# Substitutions in a nanobody against a phage BON domain protein

The site on this target, a BON domain-containing protein from an uncultured Caudovirales phage, posed a mixed chemical problem. A helical face, with nonpolar side chains set among polar ones, lay beside a strand offering backbone hydrogen bonds. A binder had to cover the nonpolar surface while accommodating the polar groups around it.

Target sequence: MLAKRYALINADGVVVNCIVGALTPQQEQMILAAENSINGATQILGVEADTAMWIGGSYTDGAFIAPPAPEPLPEPLPEVITEPEI

Starting nanobody (VHH): QVQLQESGGGLVQAGGSLRLSCAASGSIFGFDFMGWYRQAPGKQRELVAVIFDDVTVYADSVKGRFTISRDNAKNTVYLQMDSLRPEDTAVYYCNAGSFGPIRMEYWGQGTQVTVSS

Here is the predicted structure of the unmutated complex.
């Protein structure tokens, strides 16, 4: 089967996004250009549907490497953290 | 001068639904693609969904819960968001553009979506 998922990878080899779809080469380049302007992606890589990959992980030597284990995250509150206006 | 106008954001409980809309004005040509991106606090903006004439693309995290569609007659793109989770909280941005000799791309100002537990 052709690729049905893609990794977007930046110049440092960091996976910055993962998407689902089946794209033509032109559509791949459109997605890559948009991601480049937003998060610096320089590569869009088609992968098998069950490939393990992680946003924040790495792509090195043809392999995906998991990011460090996520730990207690300070959840940034959406708009709800309103600074008292002075 | 093309303008994208977003609407439909707001506050919703987890498990709920919202439908975002983005209408384009100022263009007599259709777009080759329209889409939605989002930016959560402390994170980079990320693709949510993009629709081309013949195919759709979704971020892994929203596949099966969000549906992108477009109405060519209204030059409008929609994002139906079902089974919302607190991690879907973000500013959602509309995007549209065209292929061709000169690639054209436009962005909306963003609409806030907040999902409470």
């Amino acid at each position: 089967m052709l690729a049905k998922r893609y990794a977007l990878i930046n110049a440092d080899g960091v996976v910055v996004n993962c998407i689902v779809g089946a794209l033509t080469p032109q559509q791949e380049q459109m997605i890559l250009a948009a991601e480049n302007s937003i998060n610096g992606a320089t590569q869009i890589l088609g992968v098998e549907a069950d490939t393990a990959m992680w946003i924040g992980g790495s792509y090195t030597d043809g392999a995906f490497i998991a990011p460090p284990a996520p730990e207690p995250l300070p959840e940034p509150l959406p708009e709800v953290i309103t600074e008292p206006e002075i | 001068q093309v303008q994208l106008q977003e609407s439909g954001g707001g506050l919703v409980q987890a498990g709920g639904s919202l439908r975002l809309s983005c209408a384009a004005s100022g263009s007599i040509f259709g777009f080759d693609f329209m889409g939605w991106y989002r930016q959560a606090p402390g994170k980079q903006r990320e693709l949510v969904a993009v629709i081309f004439d013949d195919v759709t693309v979704y971020a892994d995290s929203v596949k099966g819960r969000f549906t992108i569609s477009r109405d060519n007659a209204k030059n409008t793109v929609y994002l139906q968001m079902d089974s919302l989770r607190p991690e879907d909280t973000a500013v959602y941005y509309c995007n549209a553009g065209s292929f061709g000799p000169i690639r054209m791309e436009y962005w909306g100002q963003g609409t806030q979506v907040t999902v409470s537990s």

All structures and outcomes here were computed, with no assay behind them. Residues are numbered sequentially along each chain, not by an antibody scheme, and every substitution is in the binder.

In the starting model, binder CDR2 and the adjoining framework ran along target C18 to V20, with binder D60 forming a salt bridge to target R5. Binder F33, F52 and F99 gathered around target M30, while framework Y37 and W107 covered target I38. Each candidate was compared with the parent sequence, the best design up to that point.

## 1. Y58L and G97R

As far as binding the target went, Y58L with G97R was predicted to be highly beneficial. In CDR3, G97 had made no stable contact, whereas arginine lay against target A34 and hydrogen-bonded to target S37. Its long aliphatic stem and polar tip plausibly suited those adjacent nonpolar and polar residues. In CDR2, leucine kept the backbone hydrogen bond that Y58 had made with target V20. Binder D32, F33 and L47 also gained contacts with target M30, A34 and E35, respectively. The contacts pointed toward arginine, but neither substitution was tested alone. Both were carried forward.

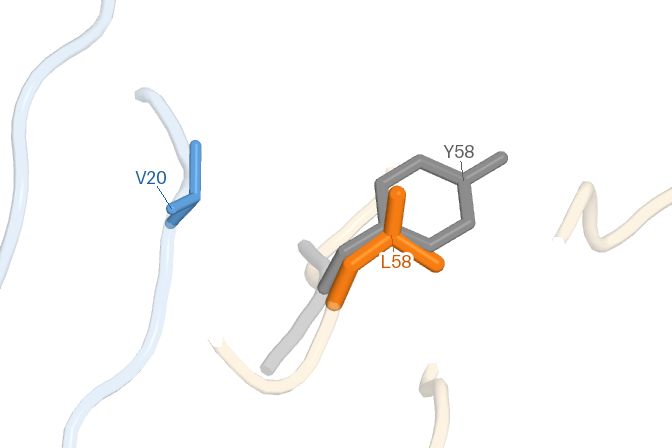
Y58L beside target V20, with the old side chain in gray, the new one in orange and the target in blue. The close-ups each come from a single predicted structure, whose polar contacts are dashed; the text counts only contacts that most of the models share.

## 2. F33L, F52V and V55A

The F33L, F52V and V55A variant was expected to bind more strongly than the parent sequence. In CDR2, valine at 52 retained the phenylalanine's contacts with target Q27, M30 and I31, giving up L23. In CDR1, position 33 went from resting against target M30 and A34 to grazing I31 and A34. Position 55 remained peripheral, and binder V57 replaced V50 against target I31. Smaller side chains may have let the binder settle better against the helix, though the contacts alone did not explain the gain. This candidate became the parent sequence.

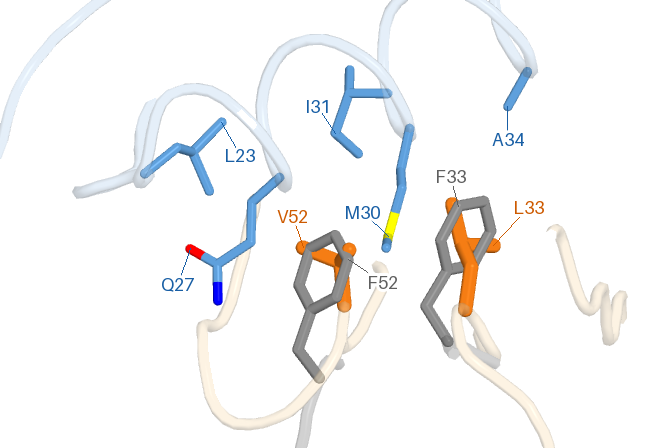
F52V and F33L with target L23, Q27, M30, I31 and A34.

## 3. T56Y, V57I and R97G

For T56Y, V57I and R97G together, predicted binding was much lower. Returning to glycine removed the CDR3 contacts with target A34 and S37. In CDR2, I57 kept target I19 and L23 but lost I31, and Y56 only skimmed the strand, as threonine had. New contacts elsewhere, including a hydrogen bond from binder Y37 to target E35, did not compensate. Losing arginine was a likely contributor, and the candidate was dropped.

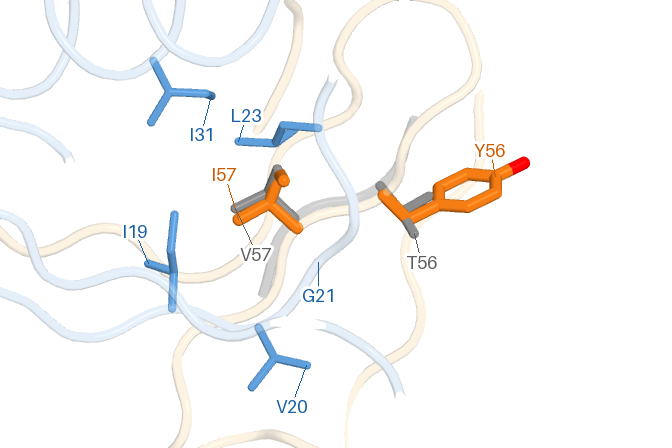
V57I and T56Y with target I19, V20, G21, L23 and I31.

## 4. R97L and F99Y

The complex bearing R97L and F99Y was predicted to be looser than that of the parent sequence. Leucine could not hydrogen-bond to target S37 and only brushed A34. Tyrosine, also in CDR3, stayed against target M30 and added a hydrogen bond to its backbone, but lost the phenylalanine's contact with target A33. The new bond evidently did not offset the losses, and neither substitution was kept.

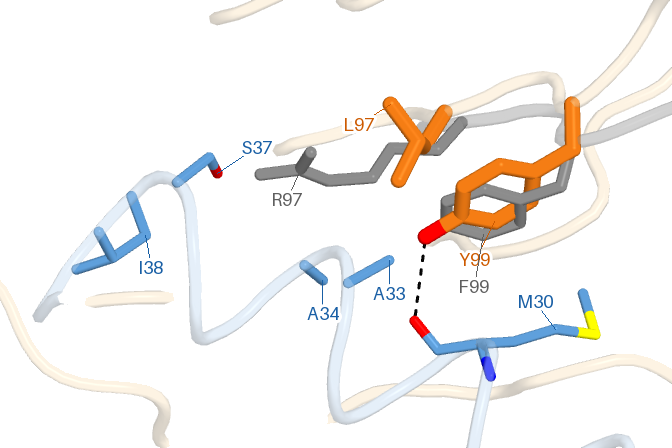
F99Y and R97L with target M30, A33, A34, S37 and I38.

## 5. L33T and L58T

With L33T and L58T, the binder's predicted affinity fell. T33 traded light contact with target I31 and A34 for equally light contact with M30, while T58 preserved the backbone bond to target V20. These small changes did not clearly account for the result, although a shorter, more polar side chain at 33 may have covered the helix less well. The parent sequence stood.

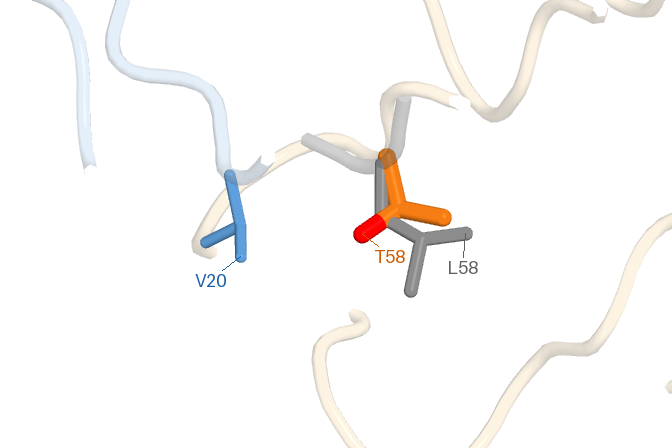
L58T beside target V20.

## 6. A55T and V57R

A55T with V57R was predicted to be severely detrimental to binding. The variant could not be placed reliably on the target, so its contacts were unknown. A55 had been peripheral, but V57 had nestled among target I19, L23 and I31. A long, charged side chain in that hydrophobic cluster was the likelier cause, and the pair was discarded.

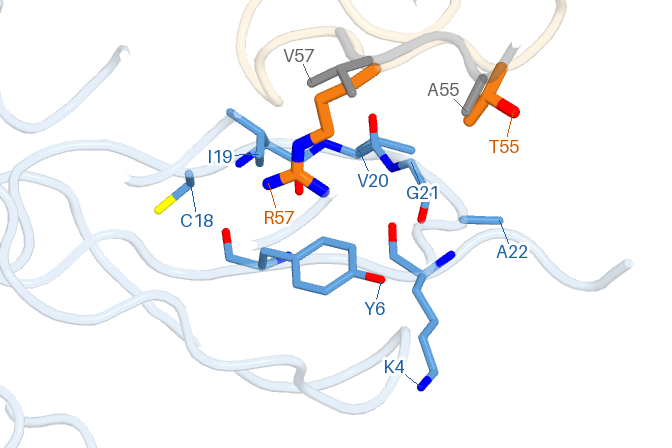
V57R and A55T, with the variant laid onto the earlier design's pose, near target K4, Y6 and C18 to A22.

## 7. T56Y and F99W

The T56Y and F99W variant was expected to bind more weakly than the parent sequence. Y56 again only skirted target V20 to A22. Tryptophan kept target M30 but, like tyrosine, lost A33, and binder D60 slipped off the side of target V20. The larger ring may have fitted the helix less closely than phenylalanine. Neither substitution was retained.

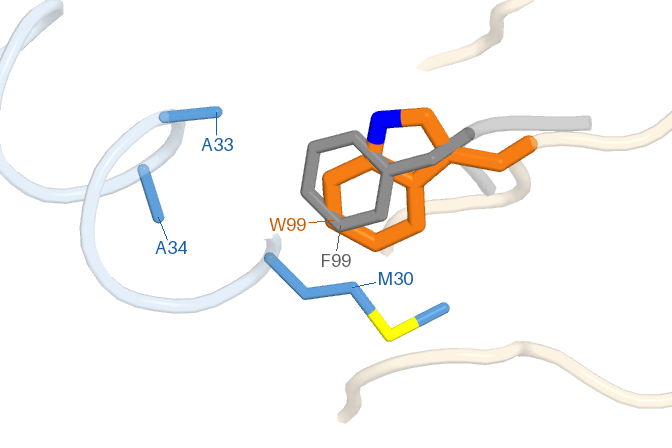
F99W with target M30, A33 and A34.

## 8. V52K and D54S

For V52K with D54S, modelled binding was far lower. Valine had bridged target Q27, M30 and I31, whereas lysine held only M30, and the binder shifted on the target. Serine lost the aspartate's faint contact with target Q27. A charge at the largely nonpolar center of the interface seemed the more probable disruption. The candidate was set aside.

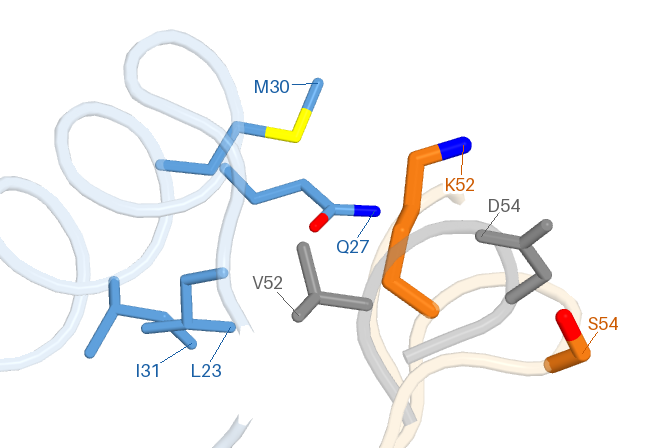
V52K and D54S with target L23, Q27, M30 and I31.

## 9. D53H and R97L

The complex bearing D53H and R97L was predicted to be about as tight as that of the parent sequence. In CDR2, histidine settled against target M30, which aspartate had only grazed. Leucine kept target A34 and lost S37, but binder R103 now hydrogen-bonded to that serine, and binder V52 gained a backbone hydrogen bond to target Q27. These gains may have offset the loss of R97, which was evidently dispensable in this setting. The parent sequence was unchanged.

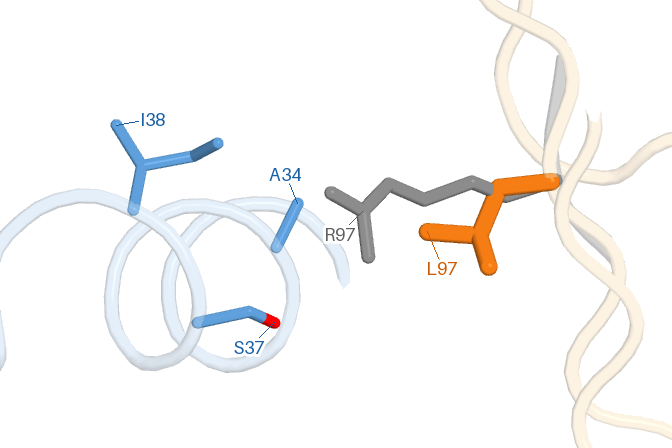
R97L with target A34, S37 and I38.

## 10. V50I and R97V

With V50I and R97V, predicted affinity fell sharply. Valine at 97 reached neither target A34 nor S37, presumably being too short. In CDR2, I50 pressed more closely against target I31, but binder V52 lost that same residue, so the added bulk seemed only to redistribute contact. Both substitutions were dropped.

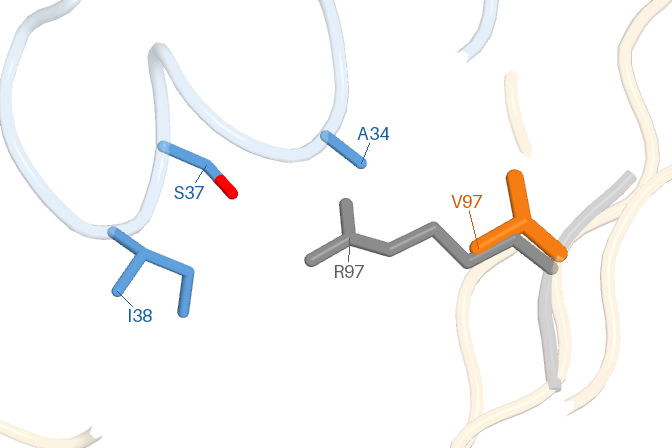
R97V with target A34, S37 and I38.

## 11. V50T, D54E and A59N

As far as predicted binding went, V50T, D54E and A59N were together neutral. T50 and E54 stayed at the fringes of target I31 and Q27, respectively, like the residues they replaced. At the end of CDR2, A59 had skimmed target C18 and I19, and asparagine now hydrogen-bonded to target N17. That bond brought no net gain in this combination, in which binder D60 also lost contact with target V20. None was carried forward.

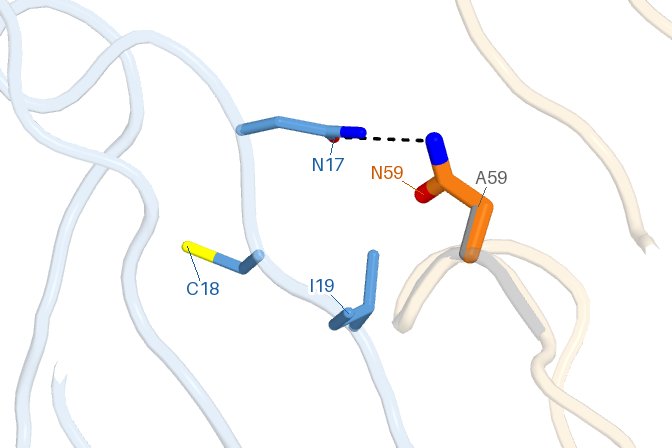
A59N with target N17, C18 and I19.

## 12. D32M and L33Q

The D32M and L33Q variant was expected to show weaker binding than the parent sequence. In CDR1, methionine lost the aspartate's contact with target M30, despite being more hydrophobic. Glutamine only brushed target M30, I31 and A34, a nonpolar patch that probably offered its amide little. Binder F99 also lost target A33. The parent sequence was kept.

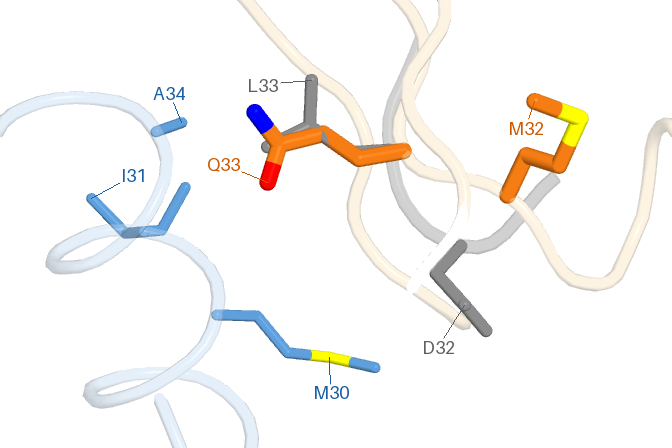
L33Q and D32M with target M30, I31 and A34.

## 13. L58D and F99L

For L58D with F99L, computed binding was lower. D58 kept the bond to target V20, as expected of a backbone interaction, so any cost of its charge was not apparent in the contacts. L99 held target M30 but not A33, suggesting that nonpolar character alone did not reproduce the fit of phenylalanine. The pair was not adopted.

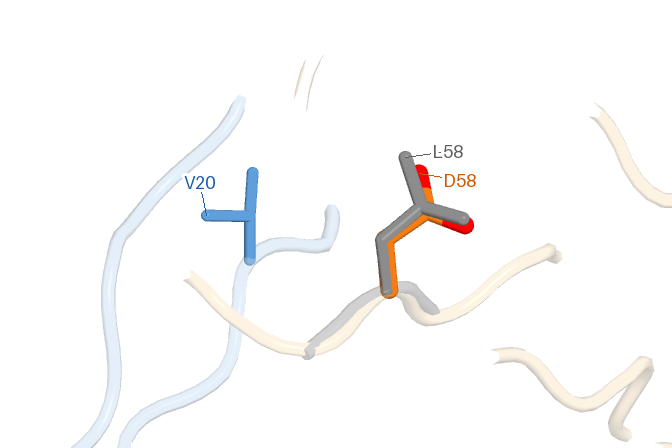
L58D beside target V20.

## 14. V52L, A55E and F99H

The complex bearing V52L, A55E and F99H was modelled as looser than that of the parent sequence. L52 met the same target residues as valine, and E55 remained peripheral, near target M1, A22 and Q27. The clearest change was that H99 kept target M30 and lost A33, although the three effects could not be separated. The candidate was dropped.

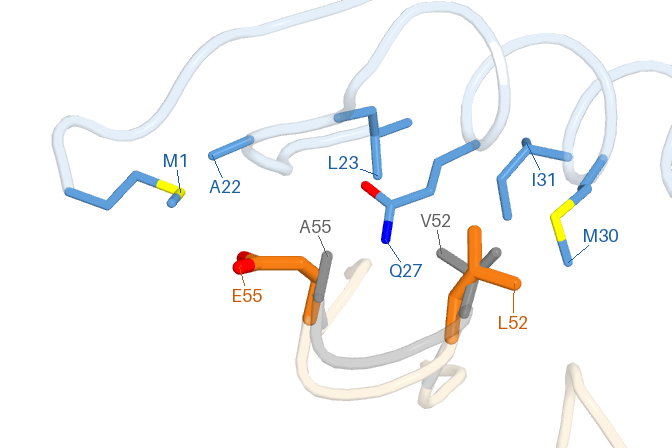
V52L and A55E with target M1, A22, L23, Q27, M30 and I31.

## 15. D54N, A55T and R97M

With D54N, A55T and R97M, expected affinity fell steeply. Methionine preserved contact with target A34 but offered no hydrogen bond to S37. N54 drew away from target Q27, while T55 and the backbone of binder V52 hydrogen-bonded to it. V52 also lost target I31. Polar gains at Q27 apparently did not repay the losses at S37 and I31, and the parent sequence stood.

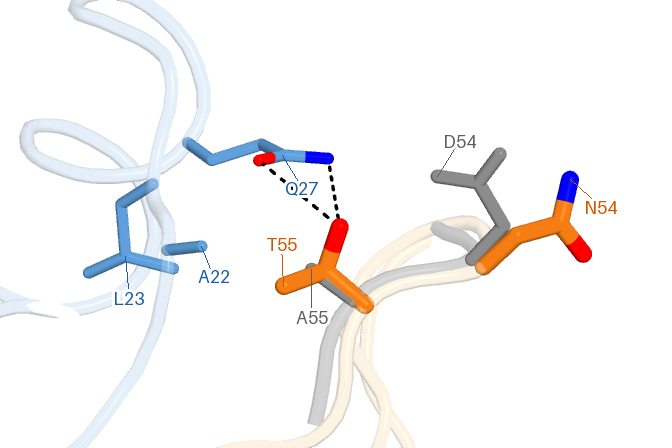
A55T and D54N with target A22, L23 and Q27.

## 16. D53K and A59Q

D53K with A59Q was predicted to be beneficial for binding. Lysine lay against target M30, probably through its aliphatic stem, where aspartate had made only glancing contact. Glutamine reached target N17 with a hydrogen bond that alanine could not form. H53 and N59 had made similar contacts in neutral candidates, but with other changes alongside. Here both contacts appeared with the rest of the interface intact. Neither substitution could be credited alone, and both entered the parent sequence.

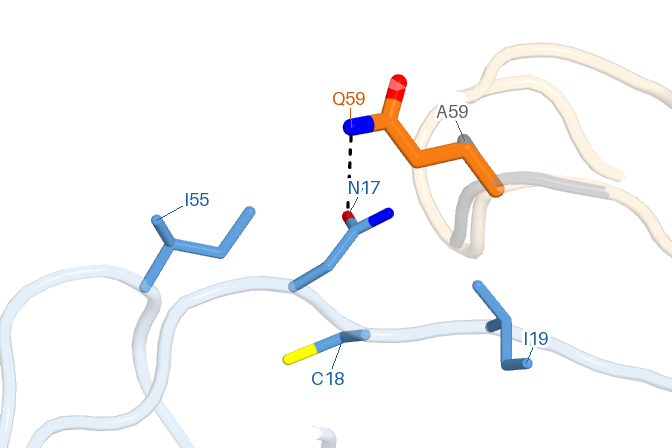
A59Q with target N17, C18, I19 and I55.

## 17. D32N and R97N

The D32N and R97N variant was expected to bind far more weakly than the parent sequence. The binder adopted a different pose, with both positions leaving the helix for the strand. N32 hydrogen-bonded to target N17, and N97 met target I19 and the backbone of V20. These contacts were best read as signs that the earlier fit had been lost. The candidate was discarded.

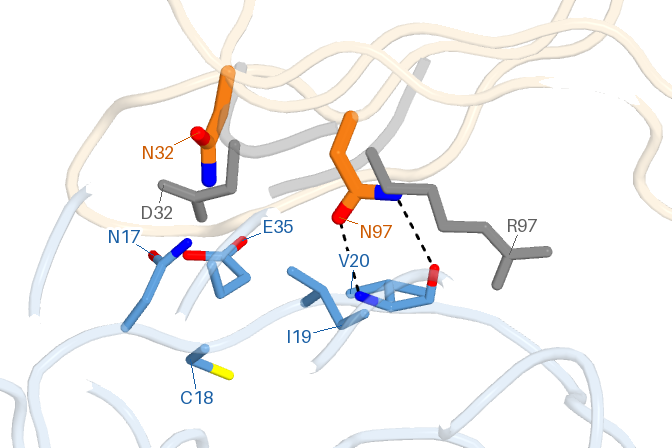
R97N and D32N, with the old binder laid onto the new pose, near target N17 to V20 and E35.

## 18. L33S and F99V

For L33S with F99V, predicted binding was much lower. Neither new residue made stable contact, so position 33 gave up target I31 and A34, and position 99 gave up M30 and A33. Shortening both side chains probably left too little to cover the nonpolar helical face. Neither was kept.

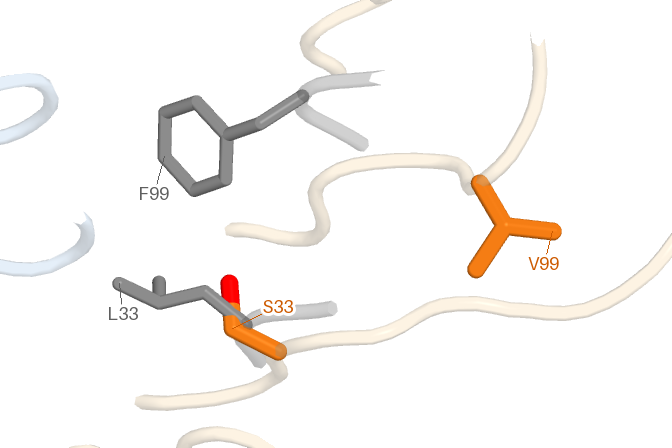
F99V and L33S, with the old binder laid onto the new pose and no target residue close enough to be drawn.

## 19. L33M, D54N and L58I

The complex bearing L33M, D54N and L58I was predicted to be essentially as tight as that of the parent sequence. Methionine sat more firmly against target I31 and A34 than leucine had, but binder D32 lost target M30 and binder F99 lost target A33, perhaps cancelling the gain. N54 lost its light contact with target Q27, and I58 kept the backbone bond to target V20. The parent sequence was retained.

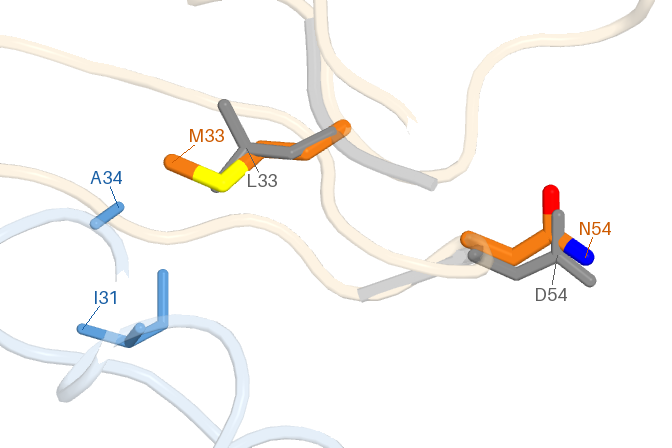
L33M and D54N with target I31 and A34.

## The best design

Candidate 16 was the best overall, carrying F33L, F52V, D53K, V55A, Y58L, A59Q and G97R. Its interface was modelled with confidence, and its predicted binding was far stronger than that of the starting nanobody.

Final sequence: QVQLQESGGGLVQAGGSLRLSCAASGSIFGFDLMGWYRQAPGKQRELVAVIVKDATVLQDSVKGRFTISRDNAKNTVYLQMDSLRPEDTAVYYCNARSFGPIRMEYWGQGTQVTVSS

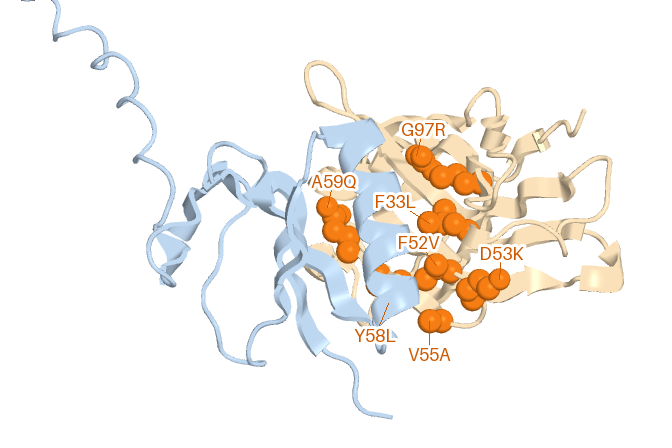
The whole final complex, with the target in pale blue, the binder in pale orange and side chains that differ from the start as orange spheres.

## What the predictions favored

Because substitutions always came in groups, preferences at single positions remained inferences.

On the helix, the predictions favored compact nonpolar residues at binder 52 and 57, with valines covering target Q27, M30 and I31 and target I19, L23 and I31, respectively. Phenylalanine at binder 99 spanned target M30 and A33, which no replacement did. Binder 33 suited leucine or methionine, and D32 and K53 added contact with target M30. Arginine at binder 97 served both target A34 and S37. The only candidate to lose it without a predicted penalty had binder R103 bonding to S37 instead, along with other new contacts.

Along the strand, the favored design kept backbone bonds from binder 58 and 60 to target V20 and C18, the salt bridge from binder D60 to target R5, and an amide at binder 59 reaching target N17. Binder Y37 and W107 covered target I38, though they, like D60, were never varied.

The predictions argued against charges at binder 52 or 57, short side chains at 97 or 99, polar residues at 33, and new hydrogen bonds gained at the expense of nonpolar contact with the helix.